# Fitting an antibody Fv to a TfoX N-terminal domain

A glutamate projects from a helix of the target, a bacterial TfoX N-terminal domain-containing protein, and the starting antibody gathers its CDR-H2 loop around it. All complexes here are modeled, and the binding outcomes are predictions drawn from them, not measurements.

Target sequence: MTDPYASVKAHFEDVEGVIVNAGRGAQGLKVGKKMFAMFYKGDLLLTLPEARVEALIAAGRGLPFDPGTGKVMKNRVLIPASKKRTWIKLCEEAAEAAG

Starting Fv: VH: DVQLQESGPSLVKPSQTLSLTCSVTGDSITRRIWSWIRKFPGNRLEYMGYVGYSGRTFYNPSLKSRISITRDTSKNQYYLDLNSVTTEDTATYYCANNPLEYWGQGTLVTVSA VL: DIVLTQSPATLSVTPGNSVSLSCRASQSVDEYLHWYQQKSHESPRLLIKYASESVSGIPSRFSGSGSGTDFTLSINSVETEDFGMYFCQQSETPLLTFGGGTKLEIK

This is the structural model for those sequences.
């Protein structure tokens, strides 16, 4: 079985201040207690400032995220697995915004 | 399917405000990001800006002092206001969603004394 | 601004032949390059998204390739309905920009 997040996890294992969360519950990347990237159903869910989220979606670089409420979350953007090559750079941006 | 329809005046005098409406059917305007694009004589396309989910806007820096994009979610419409127009603003104006997939038919606006 | 340069400006082709249209970006836009067709008195029609992804309802004779700064739209076995303007458009930045277009005309 291939882990779609293996390269992202490997990249951040040696990055000071970033915690690769592999325990129970939501999986992802944290700065302190703040999860800035969530491993979501084979895609990558990022926490970023609202203006940055809208810019990424407007450019077609990410998708709006609705957790099933009928309402788009303004500070979340979903980066599909088909755009996986962009994940590491976007995670670095999200880590910086979290810190 | 999402459909967009531009409406507004076809002739505007210099120094006035160009005001256009885009009517959207087939989806709520709160679920997408909506933009305006114009095509000048000679086939040059210019992206003008968008209005996002919360009503937040992005504007082309070349237009920043003259442009306003707003929406009315109860009417499922969004709007373009372009102030202080000159003859160089003569163009076909399109509304579209972002990413640019669905386009209106376009409306020619002529700026002339 | 990211400048997109399309070549050639005009391309004359006999129906049944294949053609390639070029779009070059002034800096990398990764895969965020899209192709549109615009016929006279019509709105732009999305043909190819993200450099090479097909769009529902677009004939399979249209295909795209490239990444970074050099992109190609290919039309295999051109049909008379294909003539018109073709534009590339980048979405790497919030300020979307378009190429100057290629006019495809029937020889």
């Amino acid at each position: 079985m291939t882990d779609p997040y293996a390269s992202v996890k490997a990249h951040f294992e040696d990055v000071e201040g970033v915690i690769v969360n592999a325990g129970r519950g939501a999986q992802g990347l944290k700065v302190g207690k703040k999860m800035f990237a969530m491993f979501y159903k084979g895609d990558l869910l990022l926490t970023l400032p609202e203006a940055r989220v809208e810019a990424l979606i407007a450019a077609g670089r990410g998708l709006p995220f609705d957790p099933g409420t009928g309402k788009v979350m303004k500070n979340r953007v979903l980066i599909p697995a088909s755009k996986k090559r962009t994940w590491i750079k976007l995670c670095e941006e999200a880590a910086e915004a979290a810190g | 399917d999402v459909q967009l329809q531009e409406s507004g005046p076809s002739l505007v005098k210099p120094s006035q405000t160009l005001s256009l409406t885009c009517s959207v059917t087939g989806d709520s305007i709160t679920r997408r990001i909506w933009s305006w694009i114009r095509k000048f004589p000679g086939n040059r396309l210019e992206y003008m800006g968008y209005v996002g989910y919360s009503g937040r806007t992005f504007y082309n820096p070349s237009l920043k002092s003259r442009i306003s994009i707003t929406r009315d979610t109860s009417k499922n419409q969004y709007y373009l206001d372009l102030n202080s127009v000159t003859t160089e603003d003569t163009a076909t104006y399109y509304c579209a969603n972002n990413p640019l997939e669905y386009w209106g038919q376009g409306t020619l606006v002529t700026v002339s004394a | 601004d990211i400048v997109l340069t399309q070549s050639p400006a005009t391309l004359s082709v006999t129906p049944g032949n294949s053609v390639s249209l070029s779009c070059r970006a002034s800096q990398s836009v990764d895969e965020y390059l899209h192709w549109y067709q615009q016929k006279s008195h019509e709105s732009p029609r999305l043909l190819i998204k993200y450099a090479s992804e097909s769009v529902s309802g677009i004939p399979s004779r249209f295909s795209g390739s490239g990444s970074g700064t050099d992109f190609t739209l290919s039309i295999n076995s051109v049909e008379t309905e294909d003539f018109g303007m073709y534009f590339c458009q980048q979405s790497e930045t919030p300020l979307l920009t378009f190429g100057g277009g290629t006019k495809l005309e029937i020889k």

Numbering runs sequentially along each chain. Binder residues carry VH or VL, and unprefixed residues belong to the target. The glutamate is E54, and its helix continues through I57, A58 and A59 into a loop at G60 and R61. Nearby, basic K83 and R85 face acidic VL residues. Each variant is compared with the incumbent, the best design so far.

## The helix face and its flanks

VH I33S/VL Y50R — predicted call: worse. In the incumbent, VH I33 rests on E54, I57 and A58, while VL Y50 lies against G60 and K83 and hydrogen bonds to the G60 backbone. The variant has no reliable pose, so lost packing is only a plausible explanation, and neither substitution can be singled out.

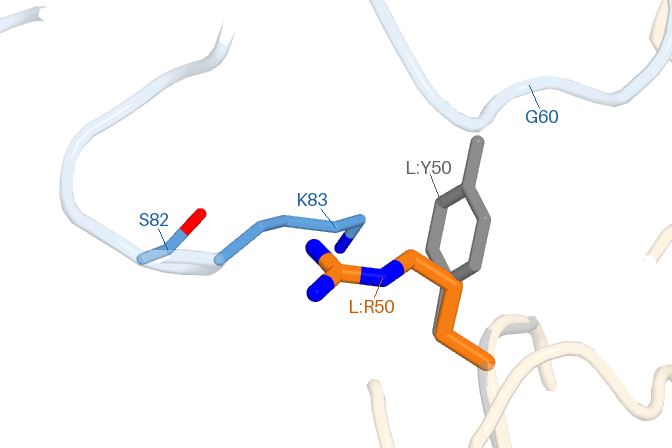
VL Y50R is overlaid on the earlier pose near G60, S82 and K83, with the old side chain gray, the new one orange and target residues blue. These views use one predicted model apiece and draw its polar contacts as dashes; the description keeps to bonds found in a majority of the models.

For the binder in complex with the target, VH Y53L is predicted to be an affinity-neutral change. Leucine keeps the backbone hydrogen bond and packing with E54 but gives up I57 and V72, while VH R31 picks up V72. The aromatic ring seems dispensable, though with nothing gained the incumbent stays.

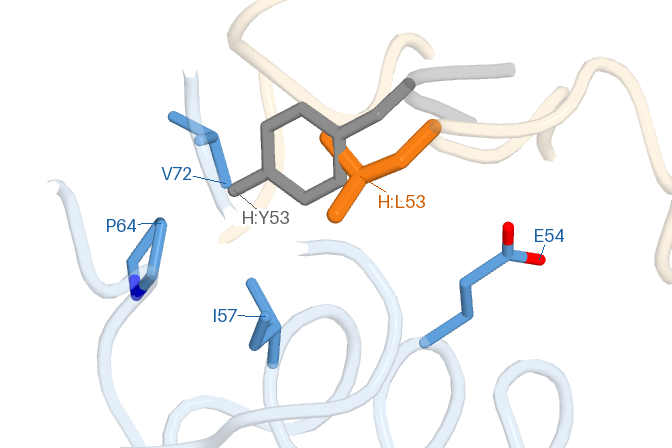
VH Y53L is shown with target E54, I57, P64 and V72.

In the presence of VL P94E, modeled binding appears enhanced. Proline makes no steady contact, whereas glutamate settles against A55, and the gain comes despite VL E31 losing its salt bridge to K83. The new carboxylate forms no salt bridge, so extra packing or a freer loop backbone may be responsible. VL P94E is carried forward.

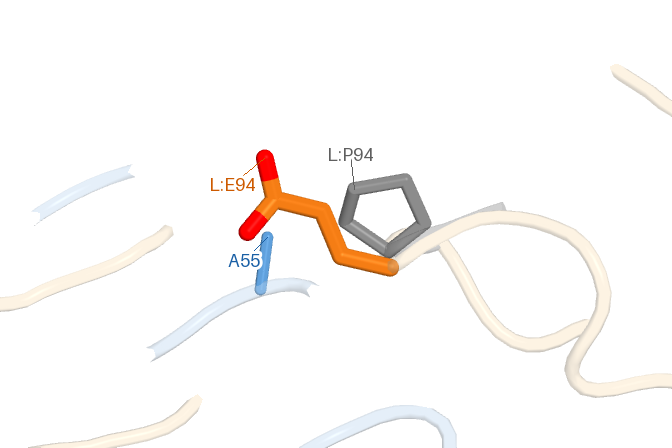
VL P94E is shown beside target A55.

Predicted affinity after VH I33R/N98I stands far below that of the incumbent. Both original residues touch A58, and VH N98 hydrogen bonds to its backbone. No dependable pose emerges, but an isoleucine side chain cannot make that bond, and arginine probably suits the largely nonpolar patch poorly.

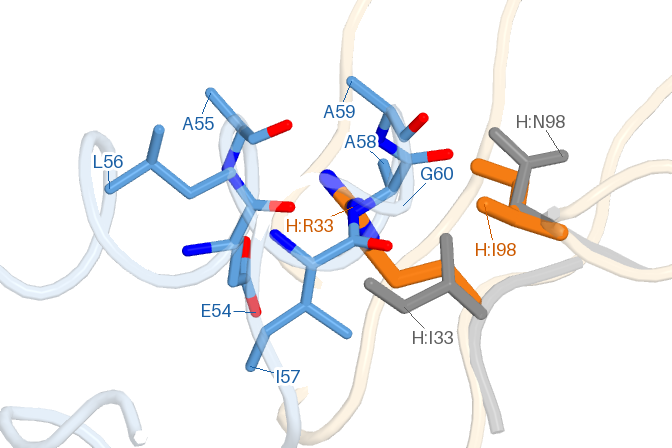
VH I33R/N98I is overlaid on the earlier pose along target residues E54 through G60.

With VH S54M/VL S91T installed, the Fv is expected to prove a far inferior binder. In the incumbent, VH S54 touches K74, and VL S91 sits against A59, hydrogen bonding to its backbone. Both replacements add bulk, which suggests crowding, although the variant cannot be placed reliably enough to show where.

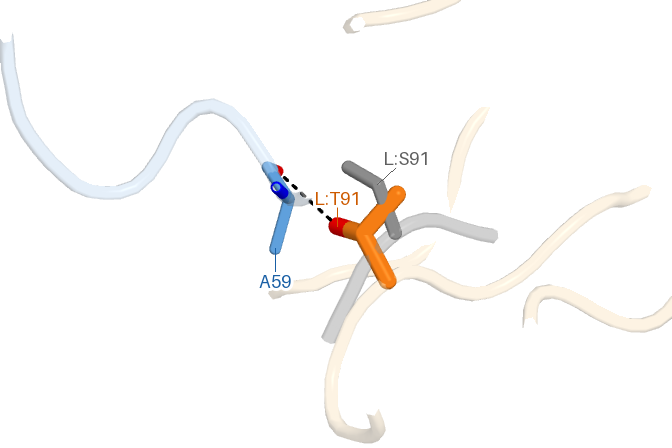
VL S91T is shown beside target A59.

## CDR-H2 and the VL contacts

VH S54I — predicted call: no difference. Isoleucine keeps the K74 contact and adds packing and a backbone hydrogen bond with E54, yet these bring no evident benefit, and serine stays. Since this position tolerates a larger residue, suspicion for the previous result leans toward VL S91T, though methionine need not behave like isoleucine.

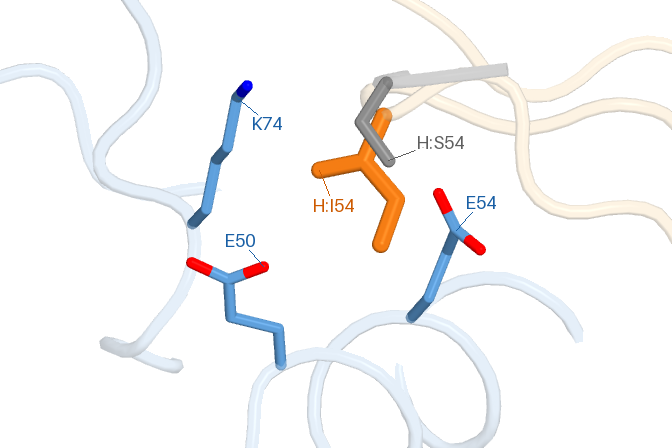
VH S54I is shown with target E50, E54 and K74.

In the modeled complex, VH Y53R/VL Y50W is an affinity-reducing change. Arginine trades a backbone hydrogen bond to E54 for a salt bridge, keeping P64 but leaving I57. Tryptophan lies on R61 and K83 without tyrosine's bond to G60. Elsewhere, VH Y50 reaches E54, VL D30 pairs with K89 and VH S54 leaves K74. The new charge pairs apparently do not repay the losses.

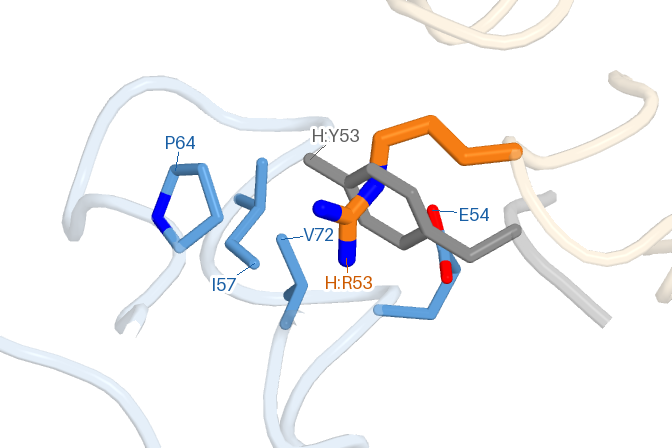
VH Y53R is shown with target E54, I57, P64 and V72.

In the presence of VH R32N/VL S91G, predicted binding appears enhanced, and both substitutions are kept. VH position 32 has no steady contact before or after, and glycine gives up serine's bond to A59, only grazing A59 and R61. Those contacts do not explain the gain. It may be indirect, since VH R31 now hydrogen bonds to the G70 backbone and VH Y53 packs against E54.

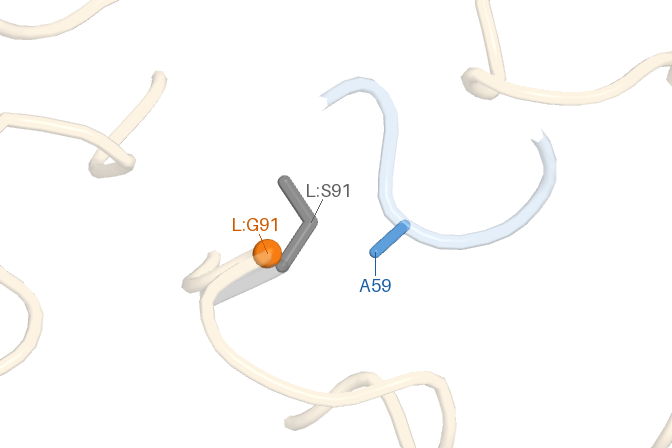
VL S91G is shown beside target A59.

## CDR-H1 and the G60 loop

Computed affinity after VH R31Y stands below that of the incumbent. Arginine forms a salt bridge with D66 and a hydrogen bond to the G70 backbone. Tyrosine replaces these with packing on K71 and V72, while VL L96 gains contact with A59. This target loop seems to favor a positively charged hydrogen bond donor over an aromatic surface.

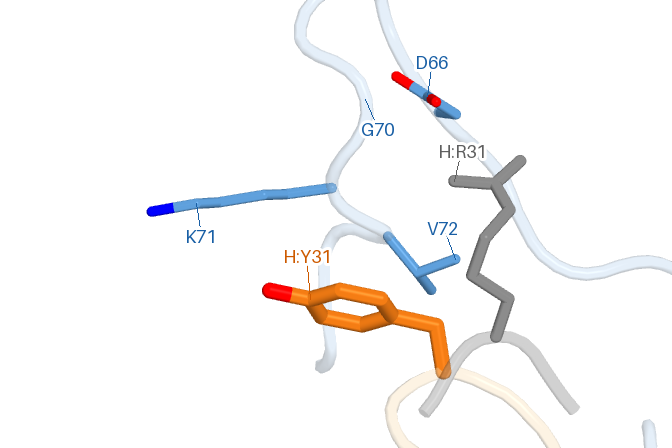
VH R31Y is shown with target D66, G70, K71 and V72.

With VH I33V installed, the Fv is predicted to be a superior binder, and it becomes the incumbent. Valine, one carbon smaller, keeps I57 and A58 but releases E54, and VH R31 gains packing on V72. The trim may let the loop seat more comfortably while preserving a branched hydrophobic contact with the helix.

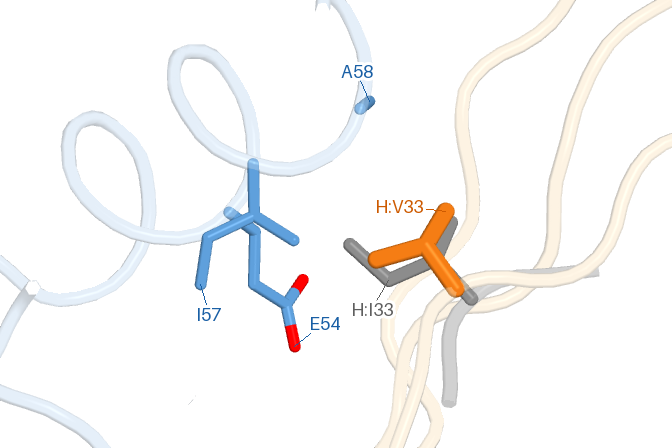
VH I33V is shown with target E54, I57 and A58.

VL Y50L — predicted call: far worse. Leucine still touches K83 and makes a backbone hydrogen bond to R85, but the bond to G60 is gone. VL E53 switches from K83 to R85, VL D30 pairs with K89, and VL Y32 reaches T86. Across the interface, VH R31 loses G70 and VH R56 loses its E54 packing. Such widespread change suggests that the tyrosine helps hold the whole Fv in register.

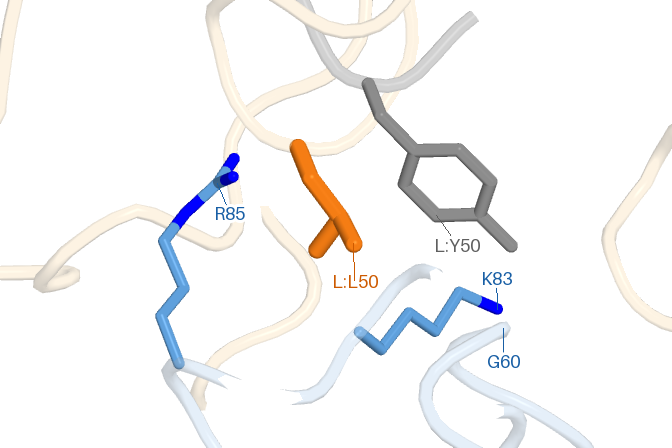
VL Y50L is shown with target G60, K83 and R85.

For the bound Fv, VH R31D/N98M is predicted to be a strongly affinity-reducing change. The incumbent uses VH R31 to engage D66, G70 and V72, and VH N98 to hold the A58 backbone. Without a trustworthy pose, the explanation rests on chemistry: aspartate would face the like charge of D66, and methionine lacks asparagine's amide. Either or both could matter.

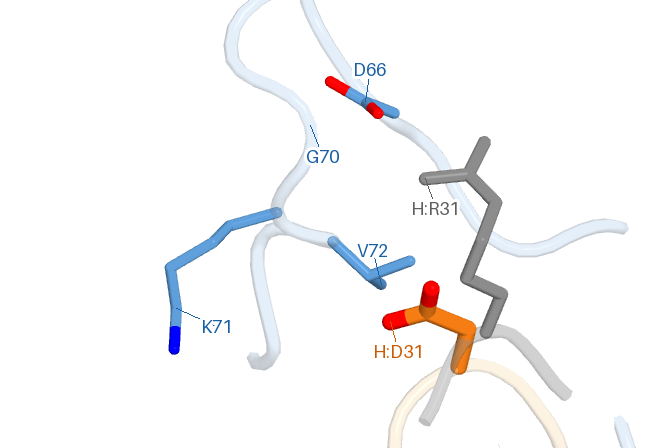
VH R31D is shown with target D66, G70, K71 and V72.

## The CDR3 loops and their neighbors

In the presence of VH P99S/VL Y32W, modeled binding appears diminished. Serine barely reaches G60, where proline packs, while tryptophan keeps R61 and adds K83 and T86. VH V33 and VH Y50 gain E54, but VH N98 leaves A58 and bonds to the I57 backbone instead. Added contact at the rim may not compensate for a disturbed center.

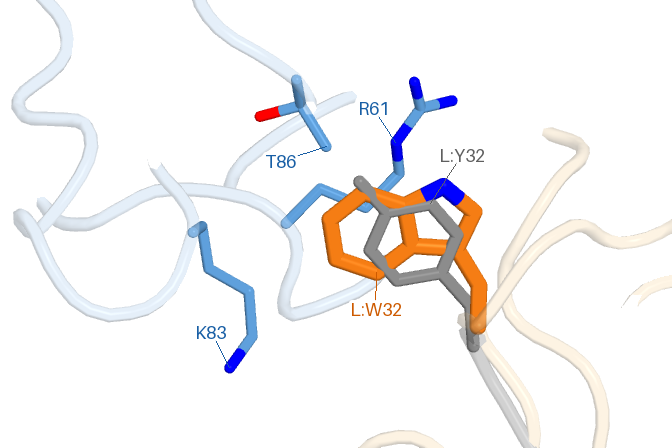
VL Y32W is shown with target R61, K83 and T86.

Expected affinity after VL G91P/L96W stands far below that of the incumbent. The original residues only brush the target, VL G91 at A59 and R61 and VL L96 at A58 and A59. The variant yields no convincing pose. Light contact need not mean spare room, and proline could distort the loop while tryptophan crowds the helix.

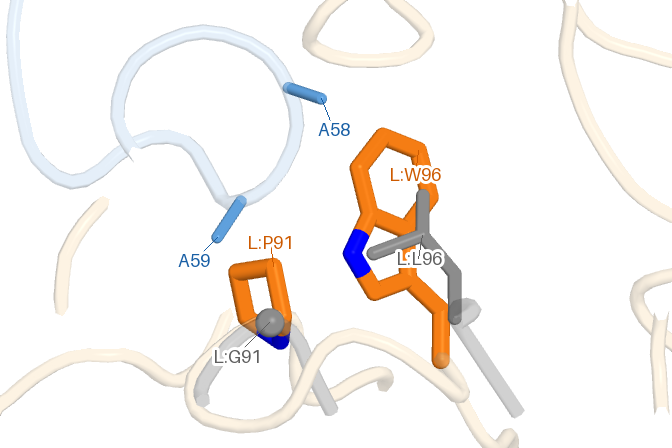
VL G91P/L96W is shown with target A58 and A59.

With VH Y53L/VL E92L installed, the Fv is expected to prove a superior binder, and both are carried forward. VH L53 keeps E54, V72 and K74, drops I57 and gains a backbone hydrogen bond to E54. VL L92 loses the salt bridge to R61 but retains its backbone bond to that residue. VH Y53L alone is neutral in the earlier background, which hints at a role for VL E92L, but the surroundings have changed and the credit stays with the pair.

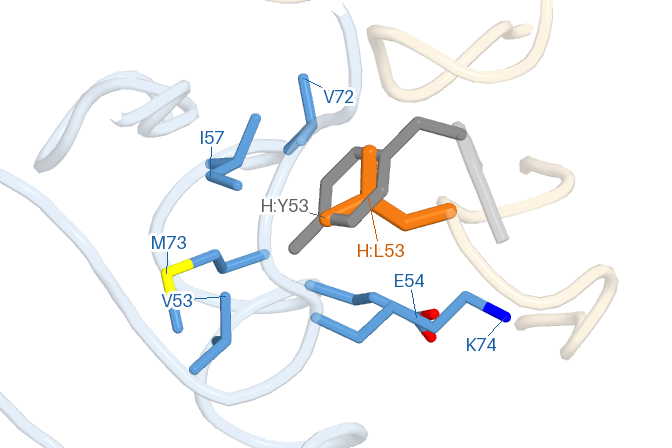
VH Y53L is shown with target V53, E54, I57, V72, M73 and K74.

VL G91I — predicted call: far worse. Isoleucine packs against A59, which glycine only skims, and new contacts join VL L96 to A59, VL Y32 to T86 and VH V33 to E54. However, VH N98 loses its bond to the A58 backbone, and VL Y50 no longer rests on G60. The branched side chain probably acts as a wedge, displacing more useful interactions.

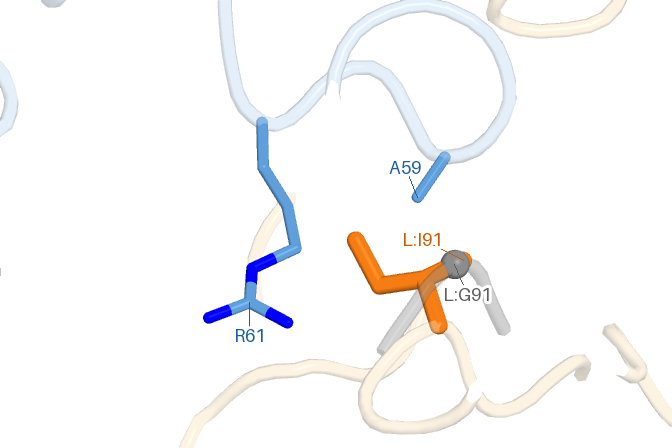
VL G91I is shown with target A59 and R61.

## The assembled interface

The best design combines VH R32N/I33V/Y53L with VL S91G/E92L/P94E. It is predicted to bind far better than the starting Fv, and its interface is modeled with confidence.

Final Fv: VH: DVQLQESGPSLVKPSQTLSLTCSVTGDSITRNVWSWIRKFPGNRLEYMGYVGLSGRTFYNPSLKSRISITRDTSKNQYYLDLNSVTTEDTATYYCANNPLEYWGQGTLVTVSA VL: DIVLTQSPATLSVTPGNSVSLSCRASQSVDEYLHWYQQKSHESPRLLIKYASESVSGIPSRFSGSGSGTDFTLSINSVETEDFGMYFCQQGLTELLTFGGGTKLEIK

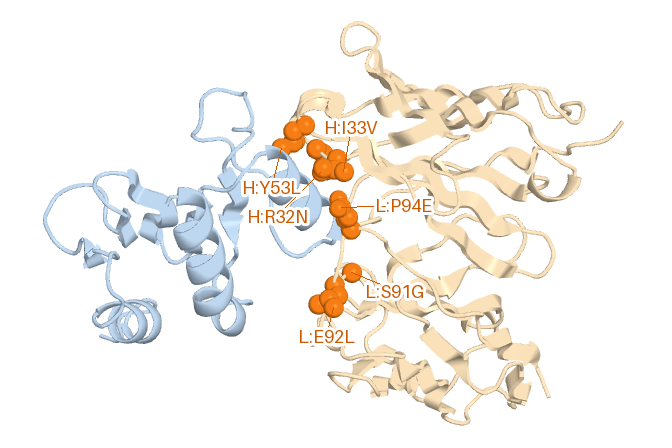
The final complex shows the target in pale blue and the binder in pale orange, with side chains that differ from the start as orange spheres.

At the center, the predictions favor a binder that recognizes the exposed backbone around the end of the helix. That means an amide at VH N98 for A58, a tyrosine at VL 50 for G60, and VH P99 packed alongside. The evidence is firmest for VL Y50, since the other two change only in paired substitutions. Close to the helix, modest size is preferred: valine at VH 33 against I57 and A58, and glycine or serine at VL 91 opposite A59.

Around that center, the favored design matches charges, with VH R31 at D66, VH R56 at E50 and E54, VL E31 at R85 and VL E53 at K83. Of these, only VH R31 is tested directly. VH 53 and VL 92 hydrogen bond through their backbones and accept leucine, while glutamate is preferred to proline at VL 94, beside A55.

The predictions argue against bulk at VL 91, against removing the positive charge at VH 31, and against extra packing or salt bridges that come at the cost of the hydrogen bonds to A58 and G60.